# A nanobody against ETS-domain lacking, one mutation at a time

Our target is the protein ETS-domain lacking, or possibly one domain of it, from the butterfly family Nymphalidae.

Target sequence: MPTQARCDRVPPASCDTWGVDLRALQEDDLPLDPRRWSRLEAGRWVSVRGGRPERFPMNGKALCLMTMDMFRAREPEHGLNIYQDFRRRLGKALALQELLEKLSK

Starting nanobody: QVQLVESGGGLVQAGDSLRLSCAASGRTFSSNAMGWFRQAPGKERERVASIDSSGSRTDYADSVKGRFTISRDNAKRTLYLQMNTLKPEDTAVYYCAADAFETGFYWGQGTQVTVSS

In silico complex, binder last:
Amino acid sequence: MPTQARCDRVPPASCDTWGVDLRALQEDDLPLDPRRWSRLEAGRWVSVRGGRPERFPMNGKALCLMTMDMFRAREPEHGLNIYQDFRRRLGKALALQELLEKLSK
Amino acid sequence: QVQLVESGGGLVQAGDSLRLSCAASGRTFSSNAMGWFRQAPGKERERVASIDSSGSRTDYADSVKGRFTISRDNAKRTLYLQMNTLKPEDTAVYYCAADAFETGFYWGQGTQVTVSS
């Protein structure tokens, strides 16, 4: 779990605006939770990572079902890195979800 | 186009074994990676095991490693899942799937496995 960035001693009304740049948490235009990606968003993500989006005709939930080998079979050169990026994003989204669920209960 | 039909599910007791079968019709079985997936009530579908087209490379979810074995017989167009030492947590509908690359996954209709304590 990342440590919350500290605010200065005299913060503005929105500490998150000054202490934590919320745009820095968002790596790109995609939803932070890859399970919420549309097919088009997943395709653009694959393309940016050097893959062929037609080889990944699926949304984020469907991508969650794929193994490393399935990524590598689709993209021998880039598939491992694409897979690792997906799993990293999913891991962060799952960790955040778990934290928010504990706080709301 | 591929049609997948699962069989072999049922009600068993914890510690028992079951063998699931998935019969494939169509032209793409021997060229497709295949997998077994499961979905318990109120949960998302999850990967259980996968196998490449030749049968030489397999992968397993951590929760089933050492207990489940995926295999295939390309001549019979059949995918198998041997499930040993079953636990109540293994209770789910089990789905067979074929990875058809640009077409995505083809899915069977599923077979229920219920493990009672």

The site is mostly helical. The target offers hydrophobic side chains at L65, M66 and M70, with T67 among them, along with the positive K61, R55, R72 and R74 and the negative D69. Numbering runs sequentially along each chain, without an antibody scheme.

From the nanobody's framework, F37 and W107 rest on target L65, R47 lies against target T67, and E44 pairs with target K61. In CDR2, R57 forms a salt bridge with target D69, close to the like charge of target R72. In CDR3, D99 and E102 pair with target R74 and R55 respectively, while F101 and F105 supply aromatic packing.

Every structure and binding effect here is a model prediction, so experiments might tell a different story. We compare each mutant with the parent sequence, meaning the best design up to that point, and all mutations are in the binder.

## Mutant 1: F105I

For this binder, F105I is predicted to hinder binding severely. In the parent sequence, this CDR3 ring lies against target M66 and M70. With isoleucine, the complex has no reliable pose. Methionines pack well against aromatic faces, and a short, branched side chain probably makes a poor substitute.

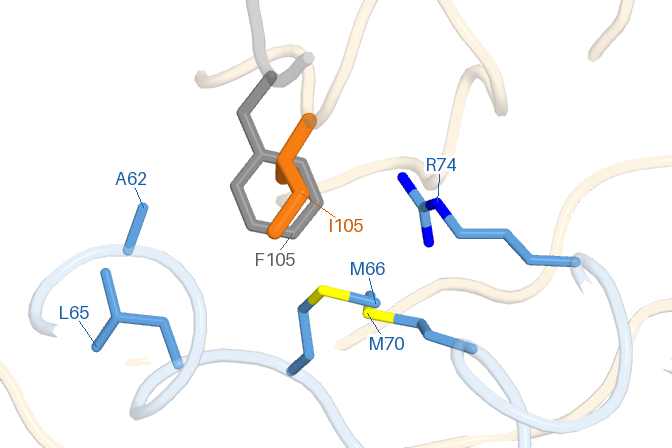
F105I, with the old side chain in gray, the new one in orange, and target residues including L65, M66 and M70 in blue. Each close-up shows one of several predicted models, with close polar atoms joined by dashes; the discussion ignores those that don't recur across predictions.

## Mutant 2: D99Y

Introduced into the binder, D99Y gives a predicted affinity that is badly compromised. The aspartate forms a salt bridge with target R74, whereas the tyrosine mutant cannot be placed with confidence. Either the lost charge or the added bulk could be responsible.

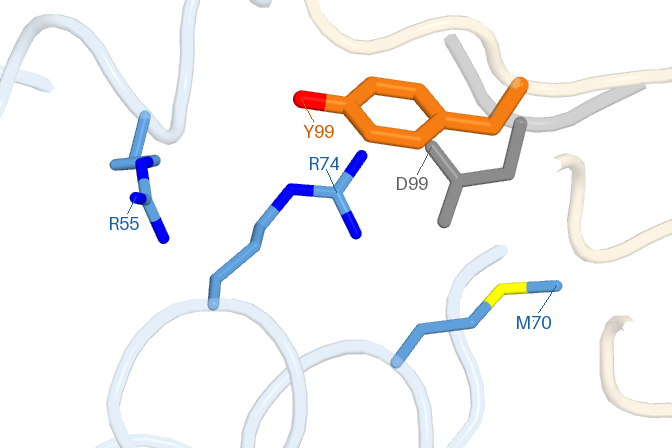
D99Y laid onto the parent's pose, with target R55, M70 and R74.

## Mutant 3: G104L

Bottom line on G104L: poorer predicted binding. This CDR3 glycine only grazes target P57 and M58, and with leucine the binding geometry becomes uncertain. There may be little room here, or the loop may need glycine's backbone freedom.

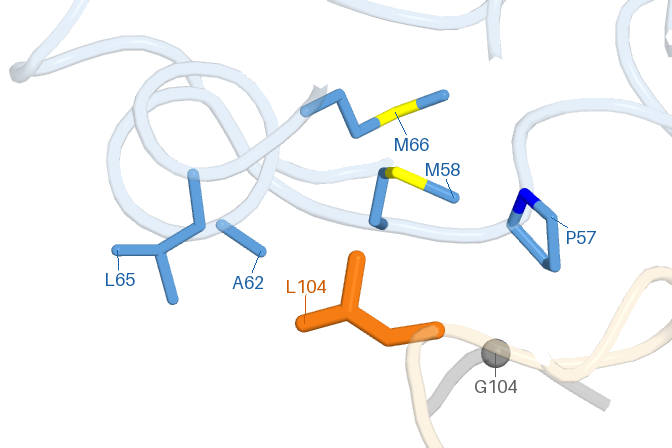
G104L with target P57, M58, A62, L65 and M66.

## Mutant 4: G104R

The modelled interaction of the G104R mutant loses a great deal of strength against the parent sequence. Glycine's light touch on target P57 and M58 again gives way to an unsettled complex. Both a greasy and a charged replacement fare poorly, which suggests a problem of size or backbone shape.

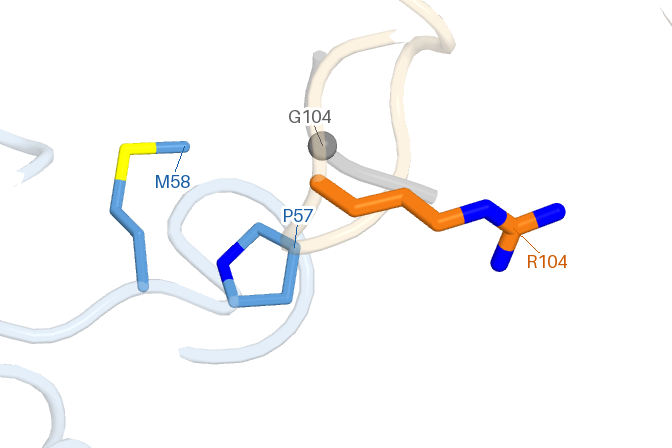
G104R laid onto the parent's pose, beside target P57 and M58.

## Mutant 5: S50T

For this binder, S50T is predicted to help binding greatly. The CDR2 serine hardly reaches target T67 and M70, but threonine packs against both. Binder R47 also gains a hydrogen bond to the backbone of target M66, and binder D59 settles against target T67, although binder F101 loses its packing on target R55.

Threonine keeps the hydroxyl and adds a methyl group, which plausibly fills a small gap. We carry S50T forward.

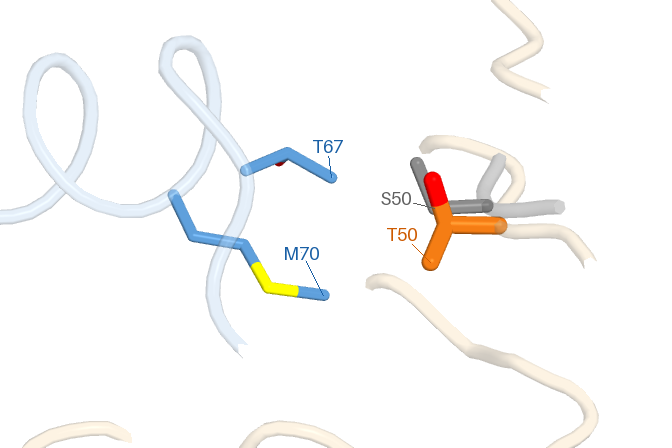
S50T beside target T67 and M70.

## Mutant 6: F101E

Introducing F101E sharply compromises the computed affinity. In the parent sequence, the phenylalanine leans on target A73 and R74. The glutamate mutant finds no dependable pose. Even with arginines nearby, this position appears to need nonpolar packing more than an opposite charge.

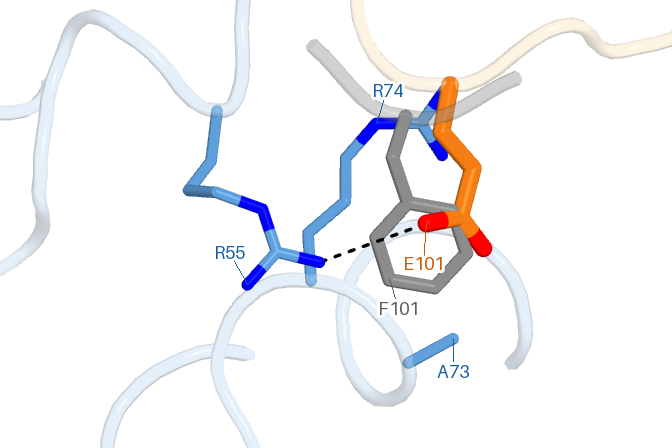
F101E with target R55, A73 and R74.

## Mutant 7: D99N

Bottom line on D99N: much poorer predicted binding. Asparagine is nearly the size of aspartate but cannot form its salt bridge with target R74, and no convincing complex emerges. With bulk set aside, we can infer that the charge itself matters.

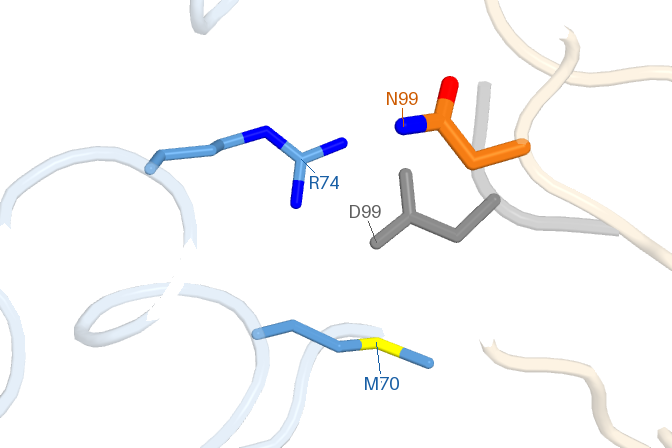
D99N laid onto the parent's pose, with target M70 and R74.

## Mutant 8: F101I

The interaction made by the F101I mutant is predicted to gain strength over the parent sequence. Isoleucine keeps the ring's contacts with target A73 and R74 and adds target R55, while binder E102 gives up its packing on that arginine. A compact hydrophobic group may fit better along the arginines' carbon stems. Our parent sequence is now S50T/F101I.

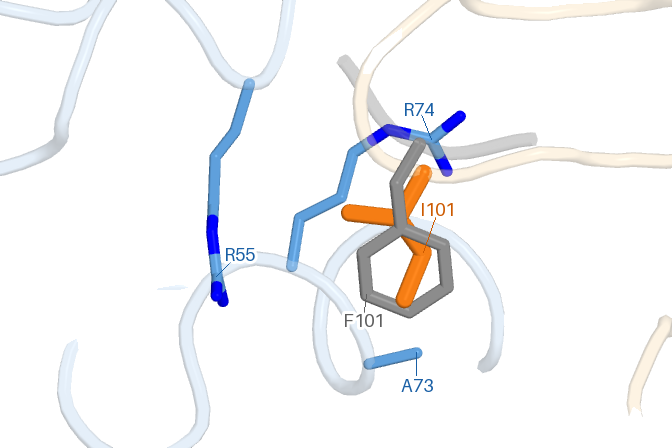
F101I with target R55, A73 and R74.

## Mutant 9: T103E

For this binder, T103E helps predicted binding. Both the old and the new CDR3 side chain merely brush target P57. Elsewhere, binder E102 regains its packing on target R55, while packing is lost between binder D99 and target M70, binder I101 and target A73, and binder F105 and target M66.

These contacts do not explain the gain, though extra negative charge might suit an arginine-rich site. The parent sequence becomes S50T/F101I/T103E.

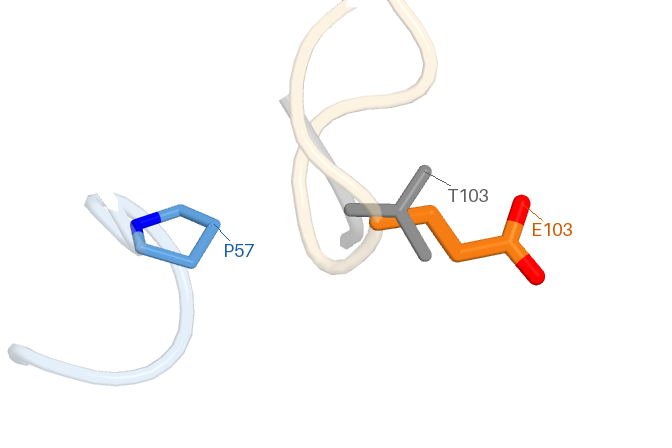
T103E beside target P57.

## Mutant 10: I101W

Introduced into the binder, I101W gives an expected affinity that is heavily compromised. Isoleucine touches target R55 and R74. Tryptophan keeps both and adds target A73, and binder F105 regains target M66. The contacts alone cannot account for the loss; perhaps the large ring is awkward to accommodate.

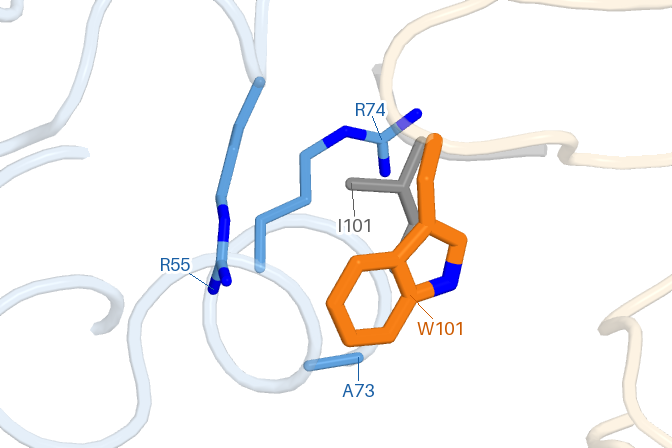
I101W, with the parent laid onto the mutant's pose, near target R55, A73 and R74.

## Mutant 11: D99E

Bottom line on D99E: far poorer computed binding. Glutamate retains the charge that pairs aspartate with target R74, yet the mutant has no trustworthy pose. It is only one methylene longer, so the salt bridge seems to depend on reach as well as charge.

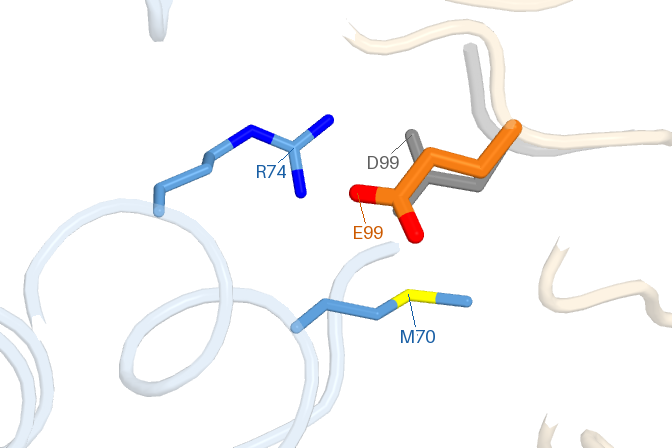
D99E laid onto the parent's pose, with target M70 and R74.

## Mutant 12: F105Y

The F105Y mutant's modelled interaction is far weaker than that of the parent sequence. Phenylalanine rests on target M70, while tyrosine contacts both M66 and M70, and binder E102 picks up target E54. However, binder R47 loses its hydrogen bonds to the backbone of target L65 and M66, and binder I101 comes away from target R74. Making room for the hydroxyl may shift the wider interface.

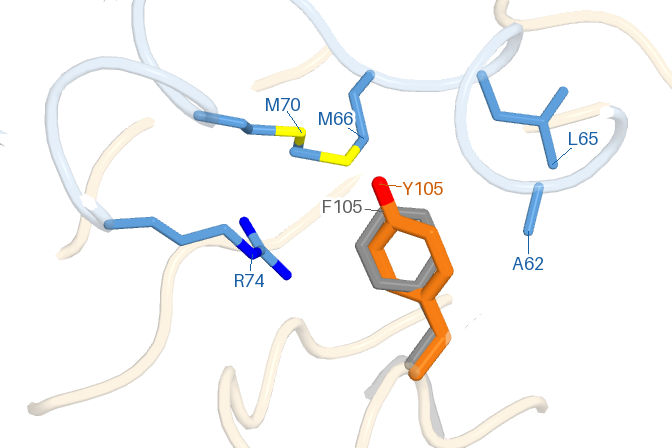
F105Y with target A62, L65, M66, M70 and R74.

## Mutant 13: F105L

For this binder, F105L is expected to hinder binding. Where the ring sits against target M70, leucine holds no consistent contact, and binder E102 loses its salt bridge with target R55. Hydrophobicity alone is apparently not enough here.

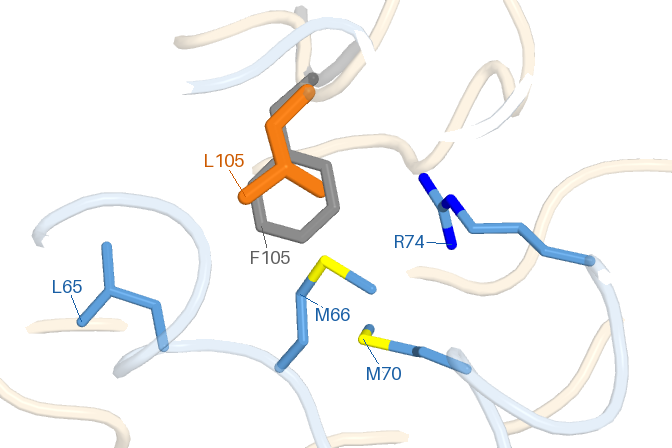
F105L with target L65, M66, M70 and R74.

## Mutant 14: G104P

With G104P introduced, predicted affinity falls steeply. Proline, like glycine, only skims target P57, so the contacts offer no explanation. Its ring restricts the backbone, which fits the idea that the loop needs a shape that glycine adopts easily.

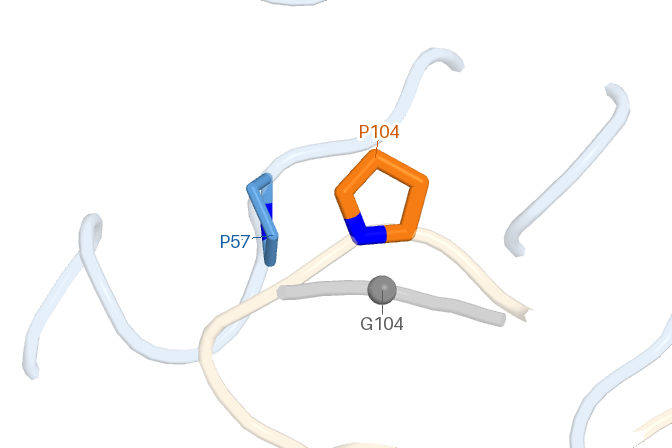
G104P beside target P57.

## Mutant 15: T50D

Bottom line on T50D: much poorer modelled binding. Threonine nestles against target T67 and M70, and aspartate scarcely meets either. Binder F105 regains target M66, but binder R47 loses its hydrogen bonds to the backbone of target L65 and M66, and binder D59 leaves target T67. This uncharged patch probably suits a methyl group better than a carboxylate.

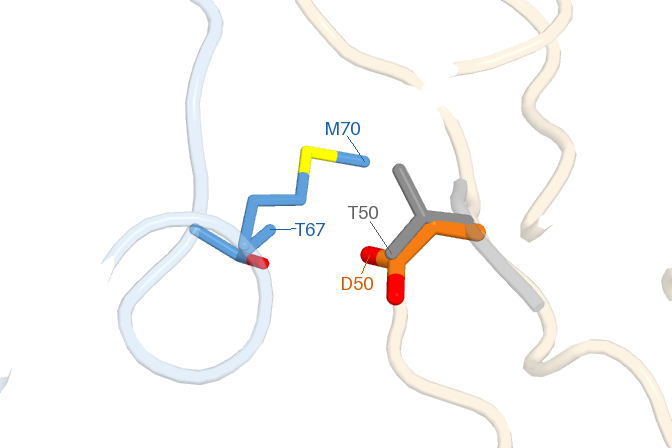
T50D beside target T67 and M70.

## Mutant 16: G104L

Tried on the current parent sequence, G104L gives an interaction predicted to lose much of its strength. Glycine makes only glancing contact with target P57, and leucine once more leaves the pose unresolved. The intervening mutations do not seem to have made this position more tolerant.

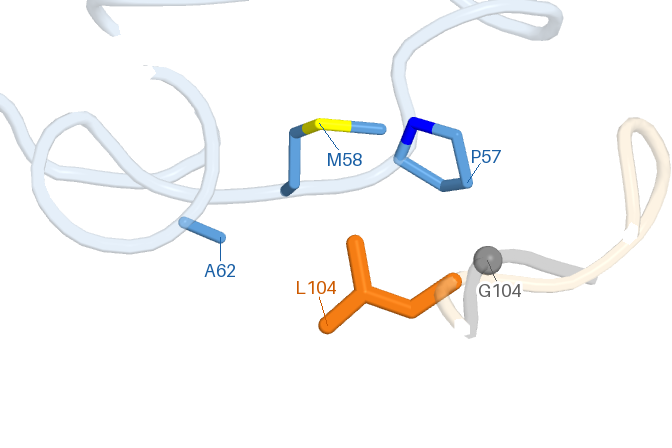
G104L with target P57, M58 and A62.

## Mutant 17: I101P

For this binder, I101P is predicted to hinder binding greatly. Isoleucine spans target R55 and R74, but proline keeps only R74. New packing of binder D99 on target M70, and of binder F105 on target L65 and M66, does not compensate. Proline may be too short, or it may bend the loop unfavorably.

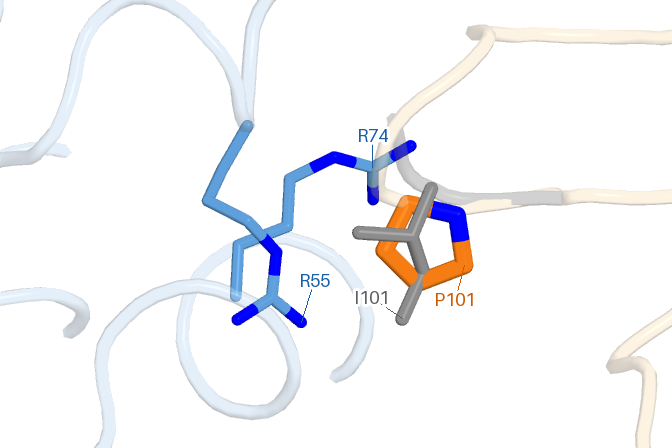
I101P with target R55 and R74.

## Mutant 18: F105P

Introduced into the binder, F105P gives a computed affinity that is severely compromised. The ring that meets target M70 is gone, and the nanobody has no well-defined placement. Lost packing and a constrained backbone could both contribute.

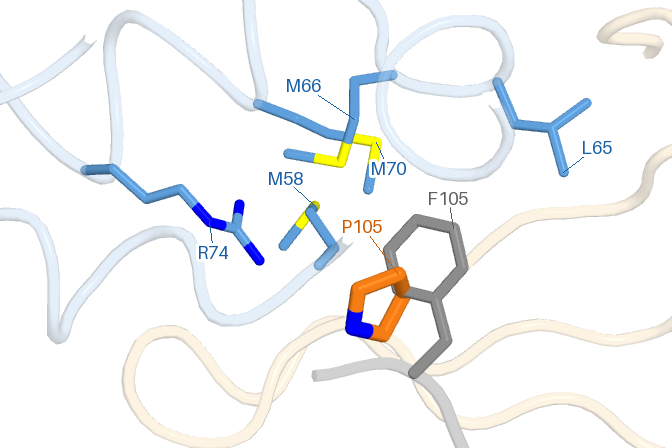
F105P with target M58, L65, M66, M70 and R74.

## The resulting design and what the target wants

The best design overall is S50T/F101I/T103E, with a confidently modelled interface and predicted binding far better than at the start.

Final sequence: QVQLVESGGGLVQAGDSLRLSCAASGRTFSSNAMGWFRQAPGKERERVATIDSSGSRTDYADSVKGRFTISRDNAKRTLYLQMNTLKPEDTAVYYCAADAIEEGFYWGQGTQVTVSS

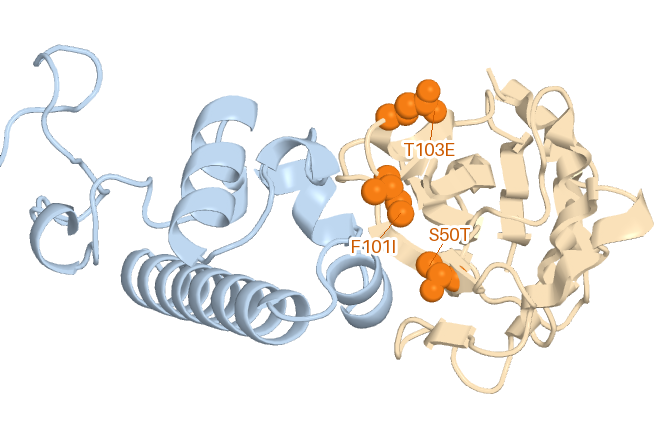
The whole final complex, with the target in pale blue, the binder in pale orange and the S50T/F101I/T103E side chains as orange spheres.

The predictions favor a binder that covers the target's hydrophobic patch and pairs with the charges around it. Binder F37 and W107 cover target L65, binder R47 hydrogen-bonds to the backbone of target L65 and M66, and binder D59 rests on target T67. Binder E44, R57 and E102 form salt bridges with target K61, D69 and R55 respectively. None of these binder positions is mutated here, so their importance is inferred from the modelled structure alone.

Where we can compare side chains, the predictions favor threonine at binder position 50 against target T67 and M70, aspartate at 99 for target R74, and isoleucine at 101 against target R55 and R74. Further along CDR3, they favor glutamate at 103 for reasons that remain unclear, glycine at 104, and phenylalanine at 105 against target M70.

They argue against aspartate at 50, a change of charge or length at 99, and glutamate, tryptophan or proline at 101. They also disfavor bulk or rigidity at 104, and either removing the aromatic ring at 105 or adding a hydroxyl to it.